Antibody Fv designs against a DUF3293 domain-containing protein

The target is a DUF3293 domain-containing protein from an unclassified Thioalkalivibrio, and the sequence shown may be one domain of it.

Target sequence: MLLRIGQRDPRLEAAVQAQGVKQASLLTAWNPRSDPLPEPENRARQARLERELAQAGWRCWPTVHRDPAGRWADEPGCCVLGMGAAELDTWMVGFDQNAAVVIEPPGTPRLVWHPALRSAG

Starting Fv: VH: EVQLVESGGGLVQPKGSLKLSCAASGFTFSGGFMNWVRQAPGKGLEWVARILVLRDTSVTYYADSVKDRFTISRDDSQSMLYLQMNNLKTEDTAMYYCVRLGLEYWGQGTSVTVSS VL: DIQMTQSPASLSASVGETVTITCRASGNINKNLAWFQQKQGKSPQLLVYNTNKLQDGVPSRFSGSGSGTQYSLKINSLQPEDFGSYYCQHSSIKSMTFGGGTKLEIK

Structure prediction before any mutation:
């Protein structure tokens, strides 16, 4: 499923609600810290993320993430069912990702920054 | 190359305590999620505990059989995973493996024998 | 808590044969099931995750299948290096469960 980051997607919102969960997260292992890596290394990182999410008990759907502003190329990712902001920090730290997205239908998806990038209060 | 090396096993009496260590190398440990898995002699595999990394906070889970007796912890500055085992029972006798969350990398194990 | 029942507990087969090992969950596990191989005196090794995805380096003669509560590992054309113990495994958010194991021995 191709998702435009930062925009509502009625298909995704309906699918998440149909699973009986109140939230989901969009997460990727691609290009840690926004630093480009060779495609084979990115694929290995994404496979590791998917495997580790499953081993932690999360159910995931494959996604493709698009920047609507065109600032970066499409990235493979995961929609992680039931995952909210509290759990997401762990996975961003574990995979060295600057940001991820929380979806709480209905509503605009919320950007969540890596803990190290958050401004103090 | 990913390496996980367990240590600290040994012979201990029931109700005793023991702390296992696991030295990790070949990957960025601060971003790694870790498990302990054990195997009693001649028996199958049993998951013991999981720790997920967070900068200042750890998220931990335990098997019911060890809850409140075992504590999983980590020291990211030294790339070390630990398992503190208290109030040991004979049924805790096993080989203890340090394992990355995805279960693709296992240590060689350290042996714990709980015997009176 | 999900219980995993693995069968058979032991199996004898010859090189070149095809064998199937099964794993039943006490409830729907949504294809969250992995298979491991353990050779005597060695640590377990991941073969298959998410029911049917082969870990890198695992020969294509291994295949996994299943859905709901019923899952299988099939090994086509057994090789000498395939003998050992096999375990299925499921994870939930708070726990991880292994099947009881299947010892695969040379006939």
């Amino acid at each position: 499923m191709l998702l435009r980051i930062g925009q509502r997607d009625p298909r995704l919102e309906a699918a998440v609600q149909a699973q009986g969960v109140k939230q989901a997260s969009l997460l990727t292992a691609w290009n840690p810290r926004s630093d480009p890596l060779p495609e084979p290394e990115n694929r290995a990182r994404q496979a590791r993320l998917e495997r580790e999410l499953a081993q932690a008990g999360w159910r995931c759907w494959p996604t493709v993430h698009r920047d609507p502003a065109g600032r970066w190329a499409d990235e493979p990712g995961c929609c992680v069912l039931g995952m909210g902001a509290a759990e997401l920090d762990t996975w961003m730290v574990g995979f060295d990702q600057n940001a991820a997205v929380v979806i709480e239908p209905p509503g605009t998806p919320r950007l969540v920054w890596h803990p190290a990038l958050r401004s103090a209060g | 190359e990913v390496q996980l090396v367990e240590s600290g096993g040994g012979l201990v009496q029931p109700k005793g305590s023991l702390k296992l260590s696991c030295a990790a190398s070949g990957f960025t440990f601060s971003g790694g999620f870790m498990n302990w898995v054990r195997q009693a002699p001649g028996k199958g595999l049993e998951w013991v505990a999981r720790i997920l990394v967070l900068r200042d906070t750890s998220v931990t889970y335990y098997a019911d059989s060890v809850k409140d007796r075992f504590t999983i912890s980590r020291d990211d500055s030294q790339s070390m995973l630990y398992l503190q085992m208290n109030n040991l029972k004979t049924e805790d006798t096993a080989m203890y493996y340090c394992v990355r969350l995805g279960l693709e990398y296992w240590g060689q194990g350290t042996s714990v024998t709980v015997s009176s | 808590d999900i219980q995993m029942t693995q069968s058979p507990a032991s199996l004898s087969a010859s090189v070149g044969e095809t064998v199937t090992i099964t794993c039943r969950a006490s409830g729907n596990i949504n294809k969250n099931l992995a298979w491991f191989q353990q050779k005597q005196g060695k640590s377990p090794q991941l073969l298959v995750y998410n029911t049917n995805k082969l870990q890198d380096g695992v020969p294509s003669r291994f295949s996994g299948s299943g859905s709901g509560t019923q899952y299988s590992l099939k090994i086509n054309s057994l090789q000498p290096e395939d003998f050992g113990s096999y375990y299925c495994q499921h994870s939930s958010i708070k726990s991880m469960t292994f099947g009881g194991g299947t010892k695969l021995e040379i006939k």

The site spans a target helix from Ala47 to Ala56, the following loop from Gly57 to Arg59, and a second helix carrying Thr90 and Trp91. Numbering runs sequentially along each chain, not by an antibody scheme. All structures and outcomes here are computed predictions, untested by experiment. Each design is compared with the baseline, the best design so far, whose mutations it inherits.

1. The first design combines heavy-chain Leu52→Ile and light-chain Asn32→Asp. Leu52 has no consistent target contact, while Asn32 hydrogen-bonds to the backbone of target Ala54. The design scores far below the baseline, with no reliable pose. Aspartate cannot donate a hydrogen bond as an amide can, which may matter, but the two mutations cannot be separated.

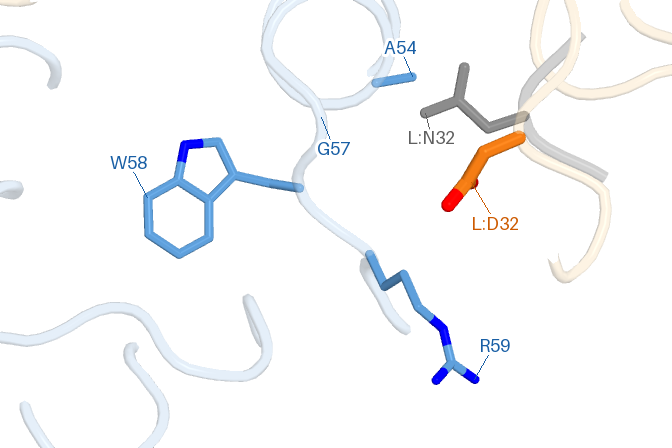
Light-chain Asn32→Asp near target Ala54 and Gly57 to Arg59, with the old side chain gray, the new one orange and the target blue. Each close-up shows one of several predicted models, with close polar atoms joined by dashes; the text follows the consensus of the predictions, so the two can differ.

2. Light-chain Ser91→Asp replaces a CDR-L3 residue that lies against target Gln55 and hydrogen-bonds to both its backbone and its side chain. This ranks far worse, and the complex becomes uncertain. A larger, charged group probably fits poorly where a small hydroxyl can both donate and accept.

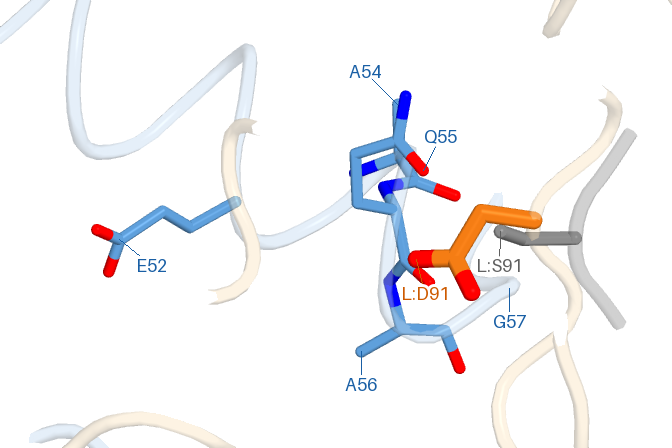
Light-chain Ser91→Asp, overlaid on the baseline pose, near target Ala54, Gln55 and Ala56.

3. Heavy-chain Leu101→Tyr changes a CDR-H3 residue nestled against target Glu52, Gln55, Ala56 and Trp91. The design scores far below the baseline. No dependable pose emerges, perhaps because the long, rigid ring overfills the space between the helices.

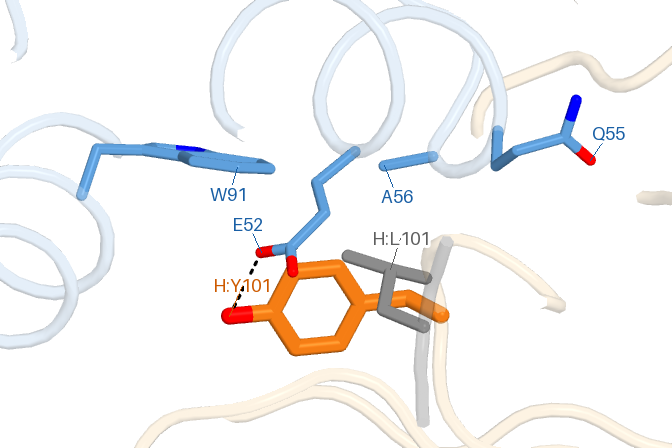
Heavy-chain Leu101→Tyr with target Glu52, Gln55, Ala56 and Trp91.

4. Light-chain Ser91→Asn comes with light-chain Ile93→Gly. Ser91 hydrogen-bonds to target Gln55, and Ile93 rests on target Gly57 and Trp58. The pair ranks far worse and cannot be placed with confidence. Asparagine may crowd Gln55, and glycine removes nonpolar cover from the target loop, so either could be responsible.

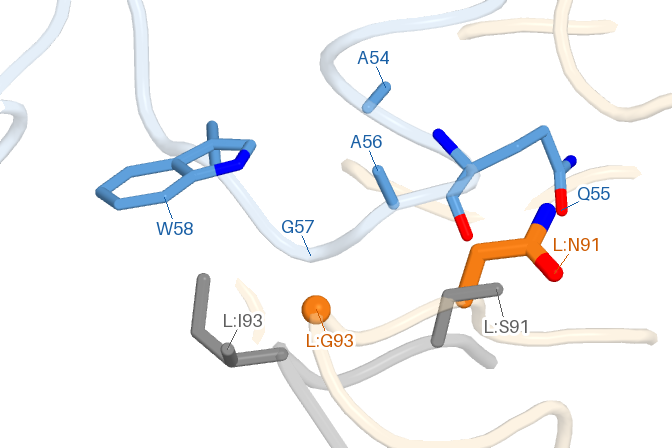
Light-chain Ser91→Asn and Ile93→Gly, overlaid on the baseline pose, near target Gln55, Gly57 and Trp58.

5. Heavy-chain Leu101→Ser is paired with light-chain Asn30→Gln. Leu101 fills the space by target Ala56 and Trp91, whereas Asn30 only grazes target Arg59. The result scores far below the baseline. Ser101 hydrogen-bonds to target Glu52, and Gln30 still just brushes Arg59. Heavy-chain Glu104 gains packing against target Arg51, while heavy-chain Phe33 leaves target Thr90. Losing the leucine's nonpolar bulk is the likelier cost, though it is not isolated.

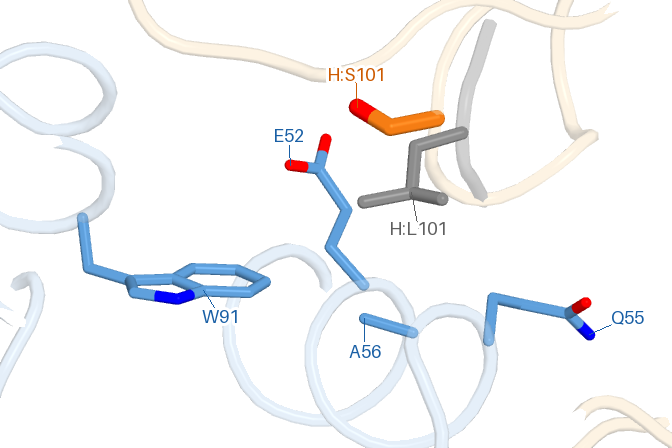
Heavy-chain Leu101→Ser with target Glu52, Gln55, Ala56 and Trp91.

6. This design carries heavy-chain Gly31→Ala and light-chain Gln89→Ser. Gly31 skims target Val93 and Gly94, and Gln89 hydrogen-bonds to target Gln55. It ranks worse than the baseline. Ala31 now leans on Val93, but Ser89 seems too short to reach the target. The lost hydrogen bond may outweigh the added methyl contact.

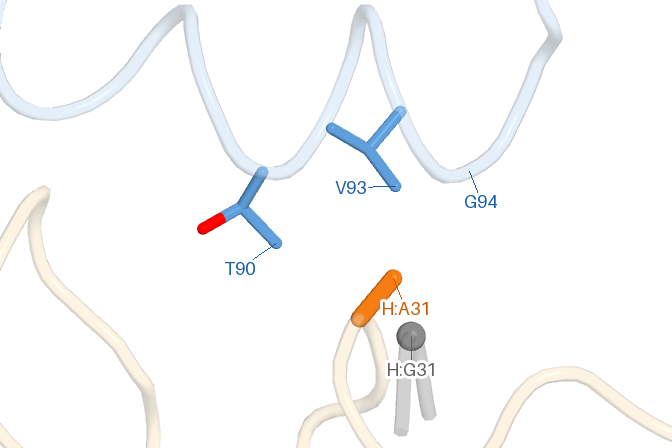
Heavy-chain Gly31→Ala near target Thr90, Val93 and Gly94, with the old binder overlaid on the new pose.

7. Heavy-chain Gly102→Ala accompanies light-chain Tyr49→Gln. Gly102 lightly contacts target Arg51, Glu52 and Gln55, and the framework residue Tyr49 lies against Arg51. The design scores far below the baseline and lacks a trustworthy pose. A methyl may crowd the helix or strain CDR-H3, while glutamine gives up a flat ring suited to packing against arginine.

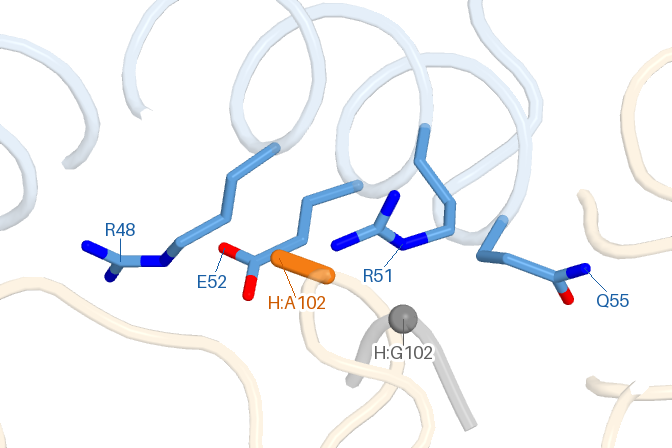
Heavy-chain Gly102→Ala, overlaid on the baseline pose, near target Arg48, Arg51, Glu52 and Gln55.

8. Heavy-chain Arg55→Phe alters a CDR-H2 residue with no persistent target contact in the baseline. It ranks far worse, leaving the placement uncertain. The baseline's contacts do not explain this.

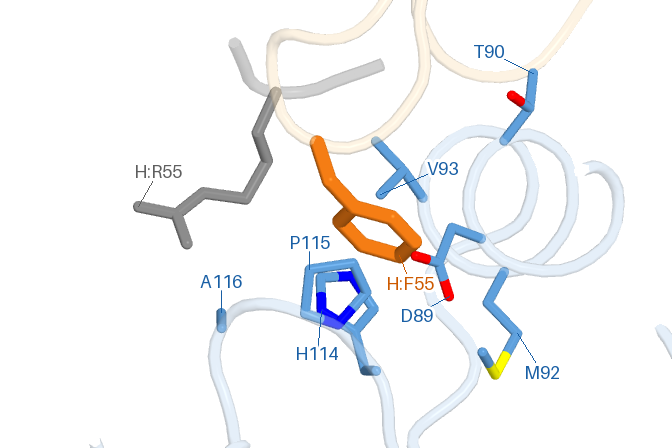
Heavy-chain Arg55→Phe, overlaid on the baseline pose, near target Asp89, Thr90, Val93 and His114.

9. Light-chain Gln89→Val is the sole mutation here, at a residue hydrogen-bonded to target Gln55. The design scores far below the baseline, without a credible pose. Valine cannot make that bond, and together with the serine design this suggests the position needs both reach and polarity.

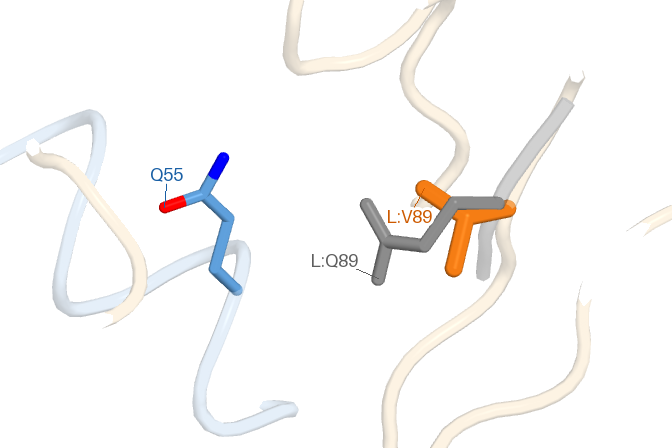
Light-chain Gln89→Val with target Gln55.

10. Heavy-chain Leu103→Ser replaces a side chain that presses against target Gln55. This ranks far worse, and no convincing complex forms. Leucine probably helps shield the hydrogen bonds around Gln55 from water, which a small polar residue would do poorly.

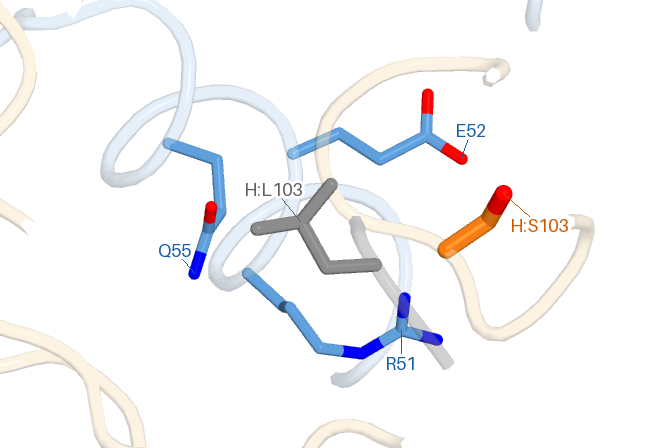
Heavy-chain Leu103→Ser with target Arg51, Glu52 and Gln55.

11. Heavy-chain Leu101→Ile revisits the residue touching target Glu52, Gln55, Ala56 and Trp91. The design scores about level with the baseline, which stays in place. Ile101 keeps the packing against Glu52 and Ala56 but not Gln55 or Trp91. Set beside tyrosine and serine, this suggests that a medium-sized aliphatic side chain matters more than its exact branching.

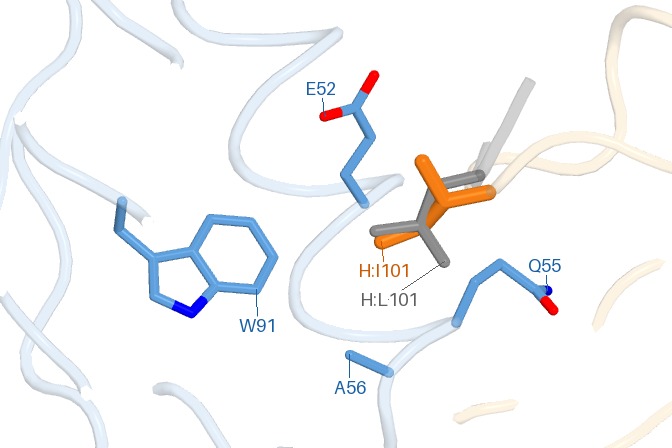
Heavy-chain Leu101→Ile with target Glu52, Gln55, Ala56 and Trp91.

12. Heavy-chain Leu103→Tyr joins light-chain Asn32→Arg. Leu103 contacts target Gln55, and Asn32 hydrogen-bonds to the backbone of target Ala54. The combination ranks far worse and has no reliable pose. Tyrosine may be too bulky beside Gln55, or arginine may be repelled by nearby target Arg59.

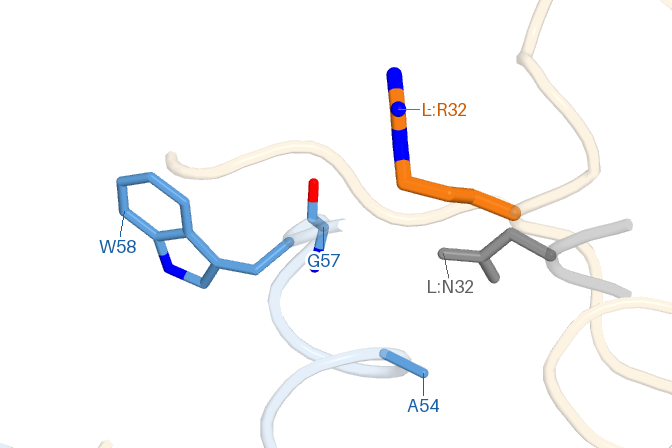
Light-chain Asn32→Arg near target Ala54, Gly57 and Trp58.

13. Light-chain Asn30→Tyr and Asn32→Gln both change CDR-L1. Asn30 sits at the fringe of target Arg59, and Asn32 bonds to the backbone of target Ala54. The design scores above the baseline and replaces it, so both mutations carry forward. Tyr30 and Gln32 lie against Arg59, and Gln32 hydrogen-bonds to the backbone of target Trp58. A ring beside the arginine and a longer neutral amide plausibly suit this loop, though neither can be credited alone.

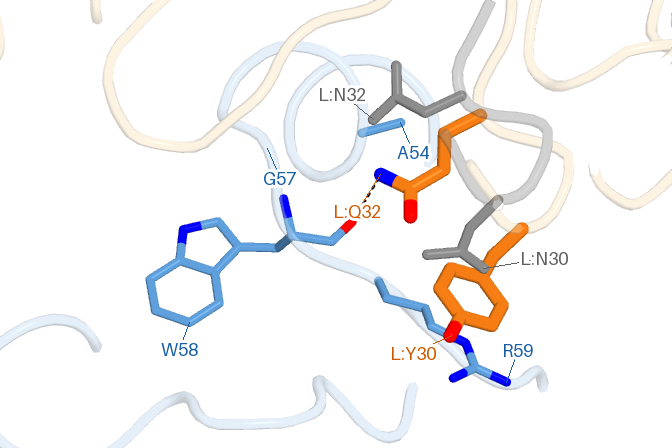
Light-chain Asn30→Tyr and Asn32→Gln with target Ala54, Gly57, Trp58 and Arg59.

14. Heavy-chain Arg55→Thr is combined with light-chain Tyr49→Asn. In the current baseline, Arg55 forms a salt bridge with target Asp89, hydrogen-bonds to the Ala85 backbone, lies against Ala86 and Asp89, and approaches the like-charged Arg118. Tyr49 rests on target Arg51. The design ranks far worse. The Fv adopts a different pose, with Thr55 making no lasting contact and Asn49 hydrogen-bonding to target Ser119. Removing a contact from each helix may let the Fv shift.

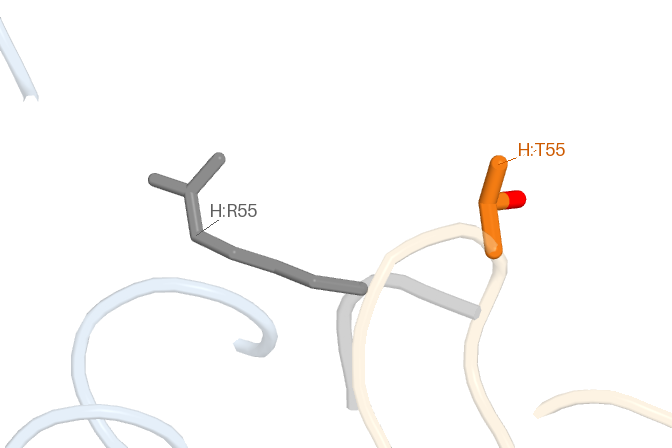
Heavy-chain Arg55→Thr, with the old binder overlaid on the new pose and no target residue close enough to draw.

15. Heavy-chain Phe33→Trp comes with heavy-chain Arg50→Pro. Phe33 lies against target Ala56 and Trp91, and Arg50 hydrogen-bonds to the backbone of target Gln55. The pair scores far below the baseline, and its pose is uncertain. Proline loses the hydrogen bond and may distort the strand, while tryptophan may be too large.

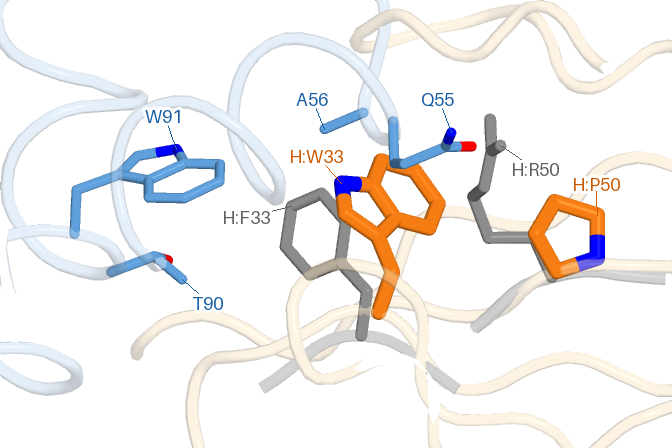
Heavy-chain Phe33→Trp and Arg50→Pro, overlaid on the baseline pose, near target Gln55, Ala56, Thr90 and Trp91.

16. Heavy-chain Leu52→Asn changes a CDR-H2 residue that makes no regular target contact. The design ranks better and becomes the baseline. Asn52 also stays clear of the target. Elsewhere, light-chain Gln32 gains packing against target Ala54, and heavy-chain Arg55 loses its bond to the Ala85 backbone. These contacts do not clearly explain the gain, which could reflect an indirect effect on loop shape.

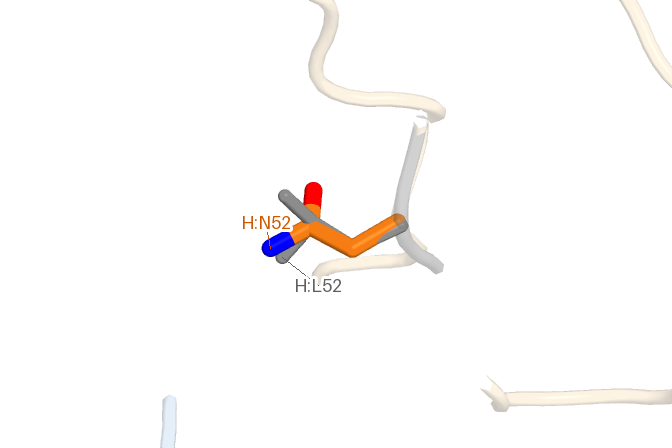
Heavy-chain Leu52→Asn, with no target residue close enough to draw.

Design 16 is the best overall, carrying heavy-chain Leu52→Asn and light-chain Asn30→Tyr and Asn32→Gln. It ranks far better than the starting Fv, and its interface is predicted with confidence.

Final Fv: VH: EVQLVESGGGLVQPKGSLKLSCAASGFTFSGGFMNWVRQAPGKGLEWVARINVLRDTSVTYYADSVKDRFTISRDDSQSMLYLQMNNLKTEDTAMYYCVRLGLEYWGQGTSVTVSS VL: DIQMTQSPASLSASVGETVTITCRASGNIYKQLAWFQQKQGKSPQLLVYNTNKLQDGVPSRFSGSGSGTQYSLKINSLQPEDFGSYYCQHSSIKSMTFGGGTKLEIK

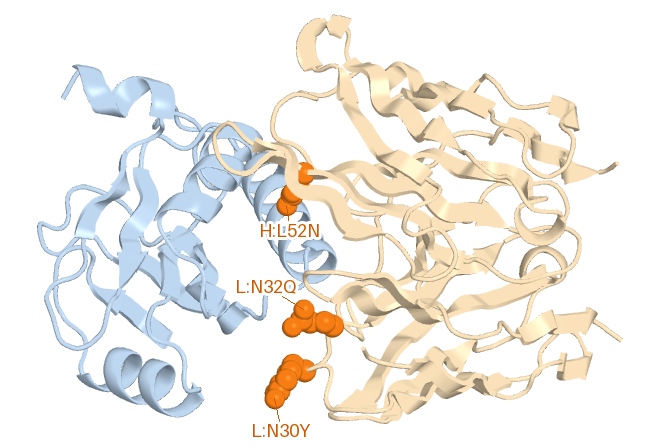
The final complex, with the target pale blue, the binder pale orange and the side chains that differ from the start as orange spheres.

The predictions favor a binder that closely surrounds target Gln55. Light-chain Ser91 supplies a small hydroxyl and light-chain Gln89 a long amide, while heavy-chain Arg50 bonds to the target backbone. Medium-sized aliphatic side chains complete the enclosure: leucine at heavy-chain 103, and leucine or isoleucine at 101.

On the first helix, target Arg51 meets light-chain Tyr49 and a salt bridge from heavy-chain Glu104. On the second, heavy-chain Phe33 covers target Thr90 and Trp91, and heavy-chain Arg55 pairs with target Asp89. Along the target loop, the favored combination is an aromatic ring at light-chain 30 and a long neutral amide at 32, with Ile93 against target Trp58. Asparagine is preferred to leucine at heavy-chain 52, despite making no steady contact.

The clearest mutations to avoid, each unfavorable alone in the predictions, are aspartate at light-chain 91, valine at light-chain 89, tyrosine at heavy-chain 101, serine at heavy-chain 103 and phenylalanine at heavy-chain 55. A charge at light-chain 32 and replacements of light-chain Tyr49 also look risky, though they appear only alongside other mutations.